User: The target is a PqqD family protein of the HPr-rel-A system from Actinomycetes, possibly just one domain.

Target sequence: MTLRPRAQVTMTRADDGMVVLDERTGRYWQLNHSAAYMLERLVDGDTVDQVAEHVAASAGVDTADVRSDVDAFIGRLRHAGLIAE

Starting nanobody, numbered sequentially: QVQLVESGGGSVQAGGSLRLSCAASGTFFSDSPVGWFRQAPGKEREGVAALRVFPRATYYADSVKGRFTVSLDNAKNTVYLQMNSLKPEDTALYYCAAGFLGGDLWDVPEEYDYWGQGTQVTVSA

The predicted pose of the binder on its target:
Amino acid sequence: MTLRPRAQVTMTRADDGMVVLDERTGRYWQLNHSAAYMLERLVDGDTVDQVAEHVAASAGVDTADVRSDVDAFIGRLRHAGLIAE
Amino acid sequence: QVQLVESGGGSVQAGGSLRLSCAASGTFFSDSPVGWFRQAPGKEREGVAALRVFPRATYYADSVKGRFTVSLDNAKNTVYLQMNSLKPEDTALYYCAAGFLGGDLWDVPEEYDYWGQGTQVTVSA
């Protein structure tokens, strides 16, 4: 299952992160470097496990903890209405 | 899993100052969106201040503007809340919160994903 941004959601790279705009509501969110990385990998088709393993290795933390954070991140994106069902 | 630890609370007389710290551990997040909230007995948790790092922006409740300042030490991954000219109505349990997304609704608790256990601030008349 590939994570897909909902229509009229705009993702704009900036120097240190990303801004996500929901054009329907005018709501916006600022994503730090790590959140932007996770979003880009998931949209590009990486699995949750692949993202978690890469981040955990890079940060020197437990993969299971990162996996939990990646799942929570996806849940937050869905709750905010930023990704398609 | 992200863990947030507040410190710097305590008791102070009205007109005094305290500086709260919020340190993150067990996290791959740096420069995360941060909010400070407080809850006095019998009241709802309310937003006090928030920090966004990119682009840098700070937000304050009207009741604390000009008295409180939020700041970030990037090197220490620590956010501070400097509280000056404290009043008895500032007495509350103060929480820091962090999120995956730094939304424009900075003072809505449901917009944040991780919470500390709180640090008590008591301001006596």
């Amino acid at each position: 299952m590939t994570l897909r941004p909902r229509a009229q959601v705009t993702m704009t790279r900036a120097d240190d992160g990303m801004v996500v705009l929901d054009e329907r509501t005018g709501r916006y969110w600022q994503l730090n470097h790590s959140a932007a990385y996770m979003l880009e990998r998931l949209v590009d088709g990486d699995t949750v496990d692949q993202v978690a393993e890469h981040v955990a290795a890079s940060a020197g933390v437990d993969t299971a903890d990162v996996r939990s954070d990646v799942d929570a991140f996806i849940g937050r994106l869905r709750h905010a209405g930023l990704i398609a069902e | 899993q992200v863990q947030l630890v507040e410190s710097g609370g305590g008791s102070v007389q009205a007109g005094g100052s305290l500086r709260l710290s919020c340190a993150a551990s067990g996290t791959f997040f740096s420069d995360s969106p941060v909010g400070w909230f407080r809850q006095a007995p019998g009241k709802e948790r309310e937003g006090v201040a928030a920090l966004r790092v990119f682009p840098r922006a700070t937000y304050y409740a009207d009741s604390v503007k000009g008295r409180f300042t939020v700041s970030l030490d990037n090197a220490k991954n620590t956010v501070y809340l400097q509280m000056n000219s404290l009043k008895p109505e500032d007495t509350a349990l103060y929480y820091c919160a962090a999120g995956f997304l730094g939304g424009d609704l900075w003072d809505v608790p449901e917009e944040y994903d991780y919470w500390g256990q709180g640090t008590q601030v008591t301001v006596s008349a």

Where is the site?

Advisor: It spans the target's Arg27–Leu31 strand, neighbouring loops, and a helical surface including Met38, Asp69, Phe73 and Arg76. All structures and binding effects here come from prediction, not experiment. Each round mutates the reference, the best binder so far.

User: Which direction does binding move with Ser30→Arg and Glu111→Asp?

Advisor: Upward, in the prediction, making this the reference. In CDR1, Arg30 gains a backbone hydrogen bond to target Asn32. In CDR3, the shorter Asp111 keeps the salt bridge to target Arg27 and trades a bond to Arg76 for packing on Trp29. Either mutation could be responsible.

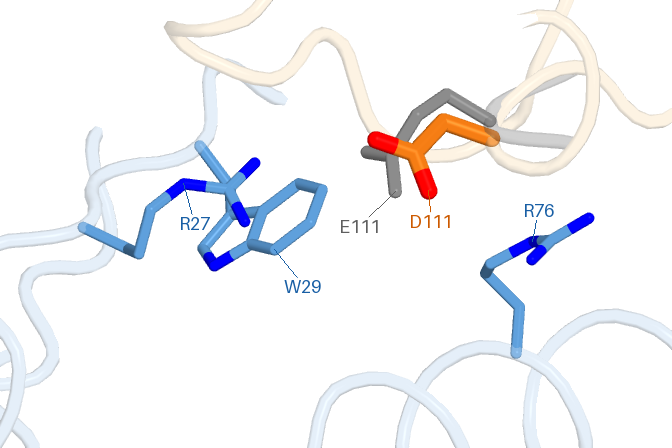
Glu111→Asp beside target Arg27, Trp29 and Arg76, with the old side chain gray, the new orange and target residues blue. Dashes in these pictures mark polar contacts in a single prediction; the text follows the consensus of the predictions, so the two can differ.

User: How would you classify Phe54→Ser with Gly102→Ser?

Advisor: Strongly affinity-reducing, as modelled. CDR2's Phe54 covers target Asp15–Gly17 and Asn32, whereas the small serine reaches only Asp16. CDR3's Ser102 keeps its backbone bond to target Gln30.

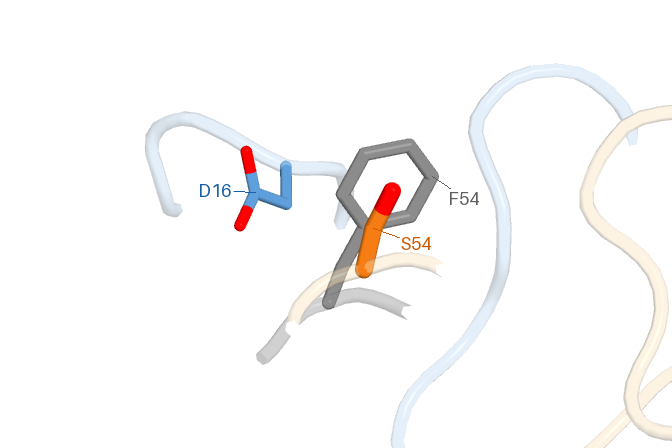
Phe54→Ser near target Asp16, with the old binder laid onto the new pose.

User: Is the binder improved by Phe100→Trp and Asp104→Arg?

Advisor: It appears not; predicted binding worsens sharply. In CDR3, Trp100 still lies against target Met38, Asp69 and Phe73, but Arg104 loses aspartate's salt bridge to target Arg27 and hydrogen bonds to Tyr28. Putting a positive charge beside Arg27 is the likelier problem.

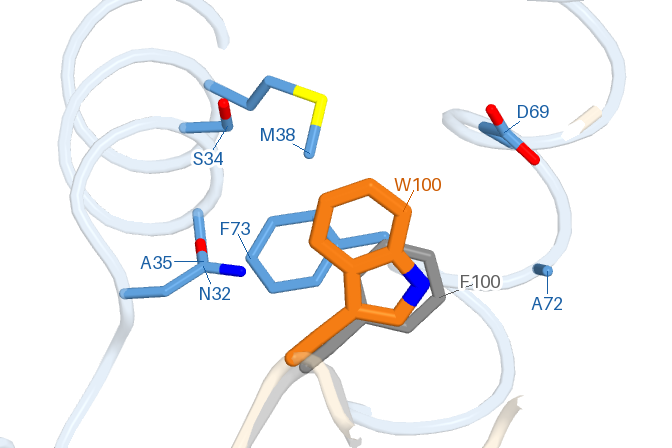
Phe100→Trp among target Met38, Asp69 and Phe73.

User: Would Phe54→Ser, Phe100→Trp and Asp104→Arg together help or hurt?

Advisor: Hurt, by prediction. Arg104 again only grazes target Tyr28, while Ser54 keeps a backbone bond to target Gln30. The drop is milder than last round's, so Ser54 seems useful in this combination.

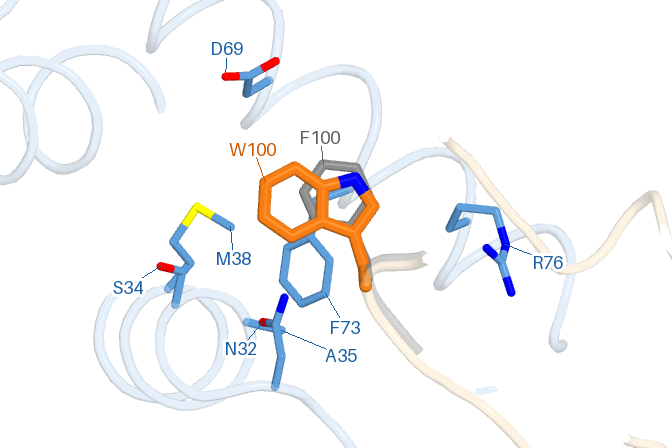
Phe100→Trp beside target Ala35, Met38 and Phe73.

User: Where does binding go with Val53→Arg and Phe54→Ser?

Advisor: Downward, as computed. CDR2's Arg53 merely brushes target Asp16, forming no salt bridge. Ser54 gives up most of phenylalanine's packing, and CDR1 loses backbone bonds to target Asn32.

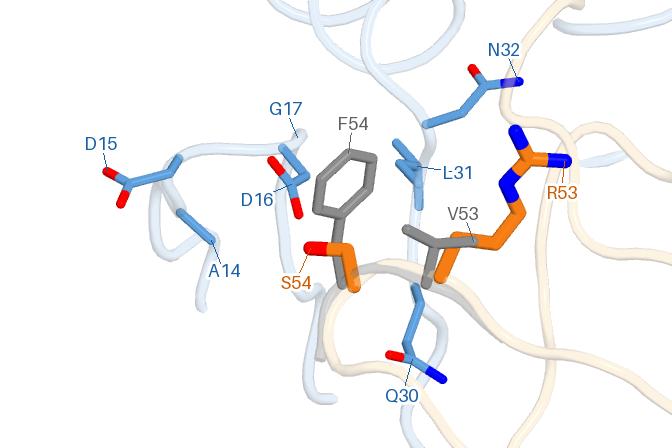
Val53→Arg and Phe54→Ser near target Asp16, Gln30 and Asn32.

User: How do Phe28→Tyr, Phe100→Leu and Asp104→Thr classify?

Advisor: As strongly affinity-reducing in the model. CDR1's Tyr28 gains a hydrogen bond to target Asp69 but leaves Met38 and Val66. Leu100 packs only against target Phe73, and neutral Thr104 cannot form the salt bridge. Lost packing and charge pairing probably both matter.

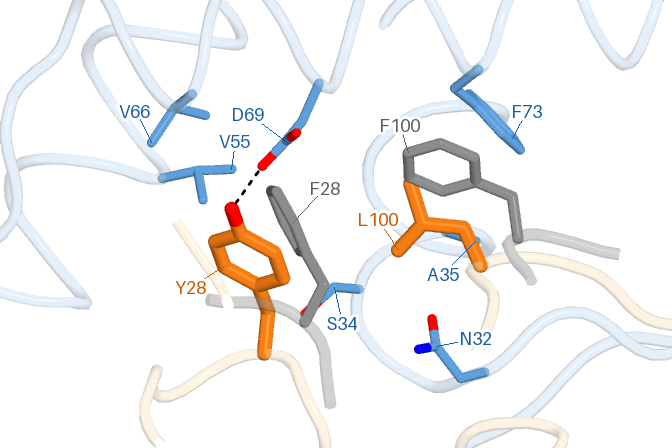
Phe28→Tyr and Phe100→Leu near target Val55, Asp69 and Phe73.

User: Do Gly102→Ser and Asp104→Arg improve the binder?

Advisor: Apparently not; modelled binding falls steeply. Ser102 still pairs with target Gln30's backbone, but Arg104 gives up the bonds to target Arg27 and Tyr28, which likely loosens CDR3's hold on the strand.

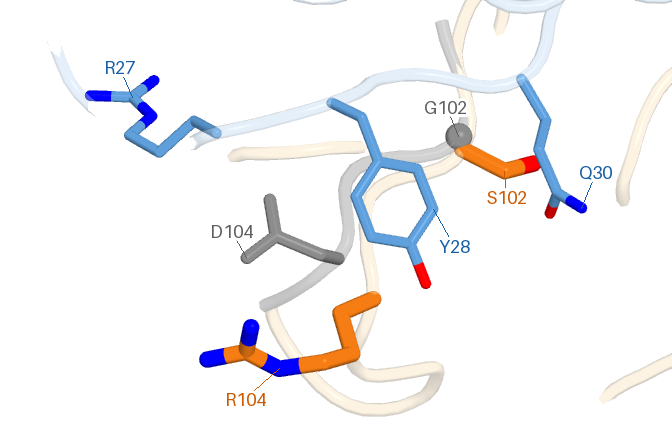
Gly102→Ser and Asp104→Arg beside target Arg27, Tyr28 and Gln30.

User: Would Asp31→Tyr and Gly103→Phe help or hurt?

Advisor: They are predicted to hurt badly, leaving no reliable pose. CDR1's Asp31 only skims target Asn32, and CDR3's Gly103 lies along target Arg27–Trp29, where a ring may not fit.

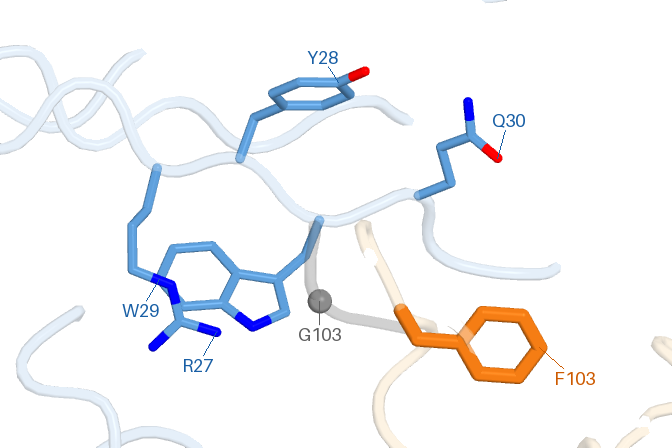
Gly103→Phe near target Arg27, Tyr28 and Trp29.

User: Which way does binding move with Phe54→Gly, Leu101→Lys and Leu105→Phe?

Advisor: Far downward, in a prediction too uncertain to show new contacts. In the reference, CDR3's Leu105 rests on target Arg27, and Leu101 nestles among target Trp29, Leu31, Arg76 and Leu77. That largely greasy patch probably disfavors lysine, though losing the Phe54 ring may contribute.

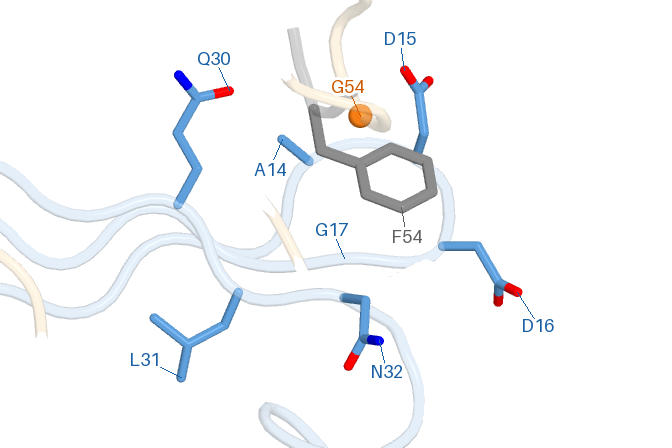
Phe54→Gly near target Asp16 and Asn32, laid onto the earlier design's pose.

User: How would you classify Phe28→Ile, Phe54→Ser and Phe100→Trp?

Advisor: Affinity-enhancing, as predicted, so this becomes the reference. Ile28 packs less widely but adds a backbone bond to target Ser34. Ser54 keeps its bond to target Gln30, and Trp100 covers target Met38, Asp69 and Phe73. The contacts don't explain the gain, but Ser54 and Trp100 evidently work in a design that retains Gly102 and Asp104.

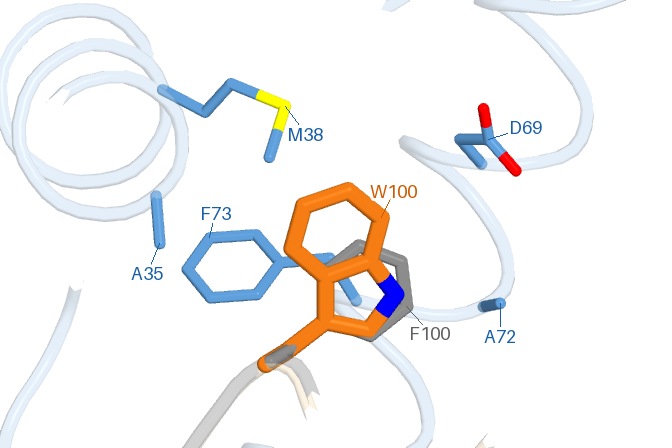
Phe100→Trp against target Met38, Asp69 and Phe73.

User: Is this reference improved by Gly102→Ser and Asp104→Arg?

Advisor: It appears not; computed binding is again much weaker. Ser102 keeps its backbone bond, but Arg104 has no lasting target contact, and binder Arg52 and Pro55 let go of target Gln30.

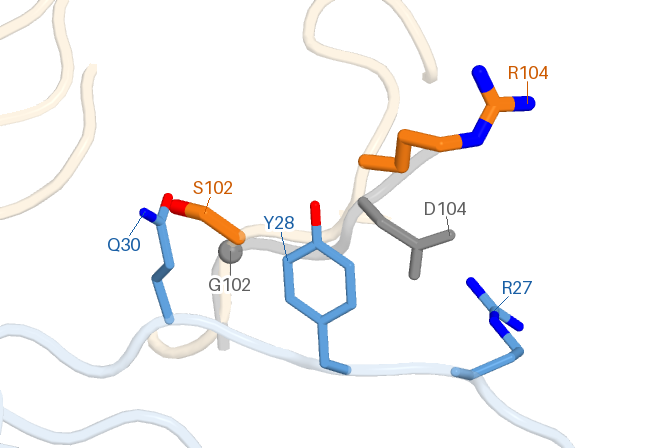
Gly102→Ser and Asp104→Arg near target Arg27, Tyr28 and Gln30.

User: Would Val53→Arg with Gly102→Ser help or hurt?

Advisor: Hurt considerably, the model suggests. Arg53 finds no stable partner. Ser102 now presses on target Gln30, while binder Arg52 and Pro55 lose it. Even a small side chain at 102 may disturb this junction.

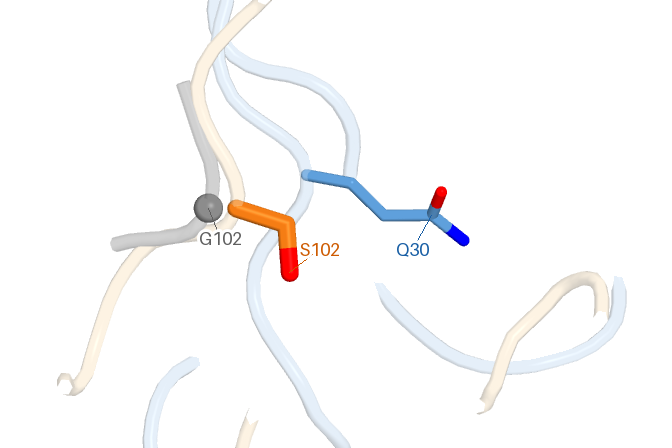
Gly102→Ser beside target Gln30.

User: Which direction does binding take with Arg52→Asn and Gly102→Val?

Advisor: Steeply downward, by prediction. CDR2's Asn52 replaces packing on target Gln30 with a hydrogen bond, and Val102 keeps its backbone bond, but binder Ser54 and Pro55 lose theirs to Gln30. Glycine's compactness or flexibility may matter, though no round changes it alone.

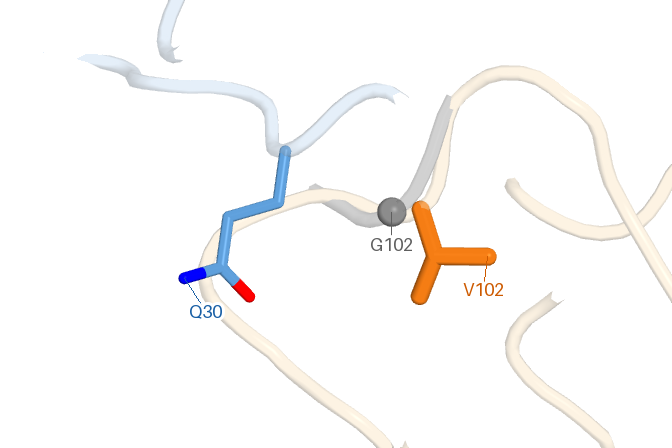
Gly102→Val beside target Gln30.

User: How do Tyr59→Asp, Asp104→Ala and Tyr112→Thr classify?

Advisor: Strongly affinity-reducing, as computed, with no trustworthy pose. Both tyrosines are peripheral: CDR2's Tyr59 near target Tyr28 and Gln30, CDR3's Tyr112 near target Arg76. Removing the Asp104 carboxylate is the likelier cause, suggesting that merely avoiding positive charge there is insufficient.

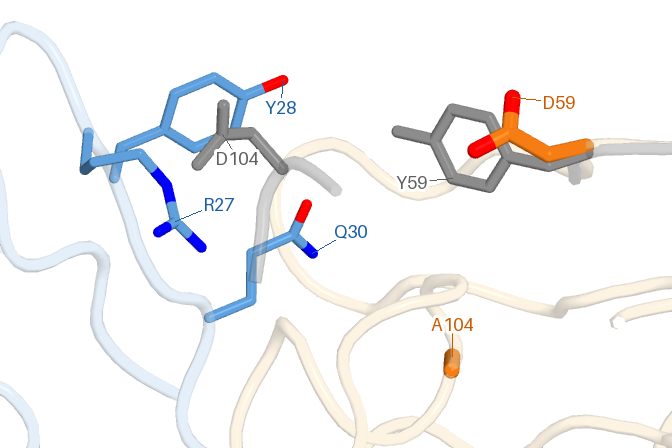
Asp104→Ala and Tyr59→Asp near target Arg27, Tyr28 and Gln30, laid onto the earlier design's pose.

User: Is the binder improved by Val53→Arg and Asp104→Arg?

Advisor: Apparently not; predicted binding drops heavily. Neither arginine settles on the target, and aspartate's bonds to target Arg27 and Tyr28 disappear again.

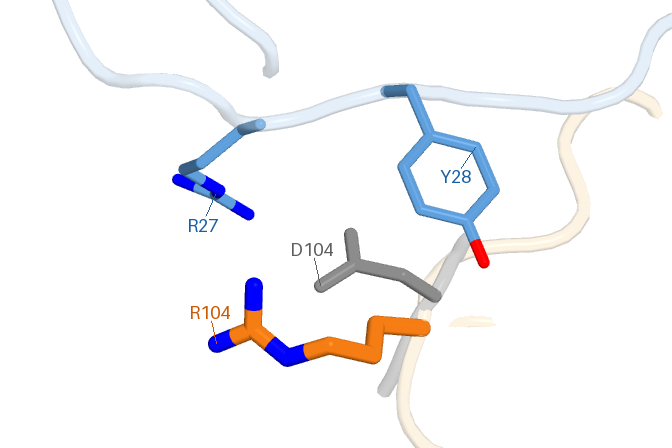
Asp104→Arg near target Arg27 and Tyr28.

User: Would Thr27→Asn and Asp111→Gln help or hurt?

Advisor: Hurt greatly, as modelled. CDR1's position 27 remains marginal. Neutral Gln111 trades target Arg27 and Trp29 for a backbone bond to Arg76, and binder Asp104 loses its bonds to target Tyr28. The two aspartates may jointly hold CDR3 in place.

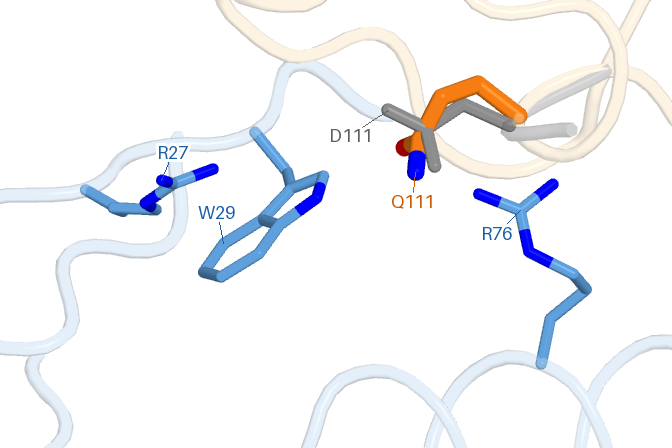
Asp111→Gln near target Arg27, Trp29 and Arg76.

User: Where does binding move with Phe29→Ser and Leu101→Arg?

Advisor: Far downward in the prediction, without a dependable pose. CDR1's Phe29 only brushes target Asn32 in the reference. Arg101, like lysine earlier, would put positive charge into a hydrophobic patch beside target Arg76, though losing the ring could also matter.

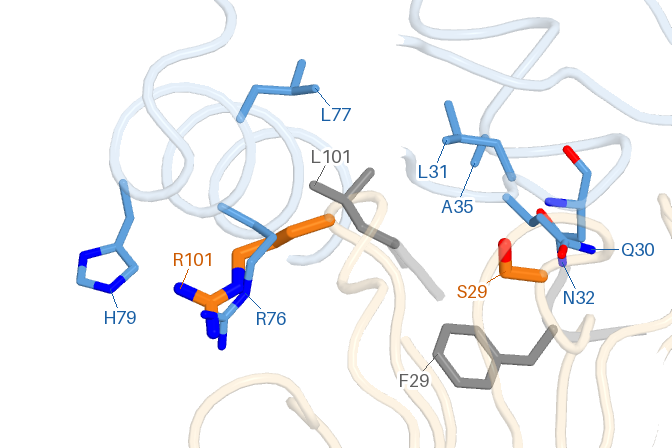
Leu101→Arg and Phe29→Ser near target Leu31, Asn32, Arg76 and Leu77, laid onto the earlier design's pose.

User: How would you classify Gly103→Trp with Asp104→Ile?

Advisor: Strongly affinity-reducing, by prediction, and the pose is unresolved. Tryptophan plausibly crowds the target strand, while isoleucine cannot pair with target Arg27.

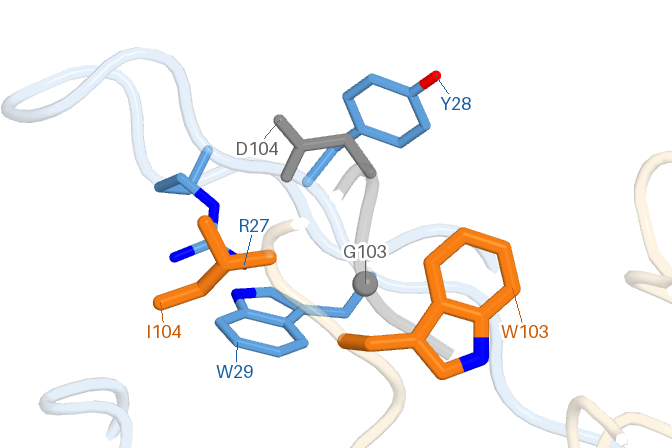
Gly103→Trp and Asp104→Ile near target Arg27, Tyr28 and Trp29, laid onto the earlier design's pose.

User: Is the binder improved by Asp31→Leu and Val53→Arg?

Advisor: It appears so; predicted binding rises, and this becomes the reference. Both new residues only graze target Asn32, so the benefit may be indirect. Within CDR1, Thr27 gains a hydrogen bond to target Asp69, Ile28 reaches target Val61, and Phe29 meets target Ser34.

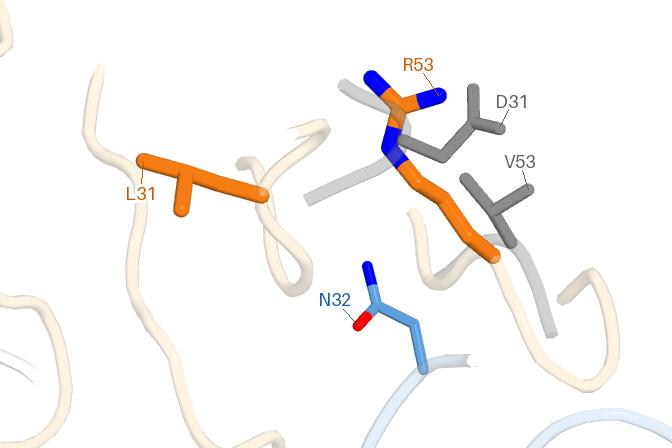
Asp31→Leu and Val53→Arg near target Asn32, with the old binder laid onto the new pose.

User: Which design is best overall?

Advisor: That last one, which has a confidently modelled interface and is predicted to bind far better than the start. It carries Phe28→Ile, Ser30→Arg, Asp31→Leu, Val53→Arg, Phe54→Ser, Phe100→Trp and Glu111→Asp.

Final sequence: QVQLVESGGGSVQAGGSLRLSCAASGTIFRLSPVGWFRQAPGKEREGVAALRRSPRATYYADSVKGRFTVSLDNAKNTVYLQMNSLKPEDTALYYCAAGWLGGDLWDVPEDYDYWGQGTQVTVSA

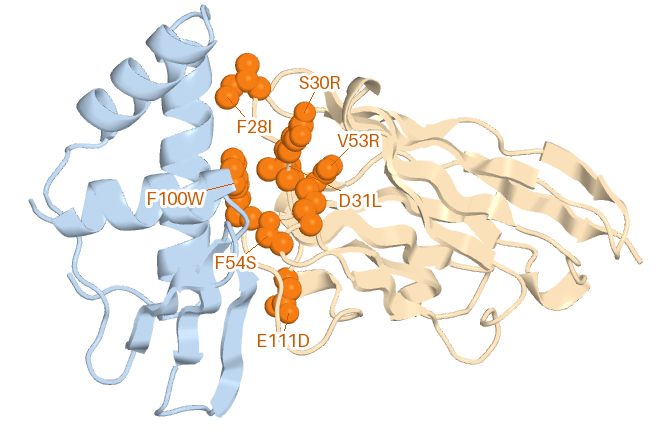
The whole final complex, target pale blue and binder pale orange, with side chains that differ from the start as orange spheres.

User: What does this target want from a binder?

Advisor: The predictions favor acidic CDR3 residues facing its arginines: Asp104 and Asp111 at target Arg27, and Asp113 at target Arg76. They favor leucine at binder 101 against target Trp29, Leu31 and Leu77, and an aromatic at 100 over target Met38 and Phe73. Glycines suit 102 and 103, where CDR3 runs along the target strand.

CDR1 and CDR2 seem more adaptable. In the final model, binder Phe29 covers the target's Ser34, Val55 and Val66 patch originally held by Phe28, while binder Arg52 and Ser54 hydrogen-bond to target Gln30 and Asp16.

Although mutations always come in combination, the predictions argue against positive charge at binder 101, side chains at 102 or 103, and losing the negative charge at 104 or 111.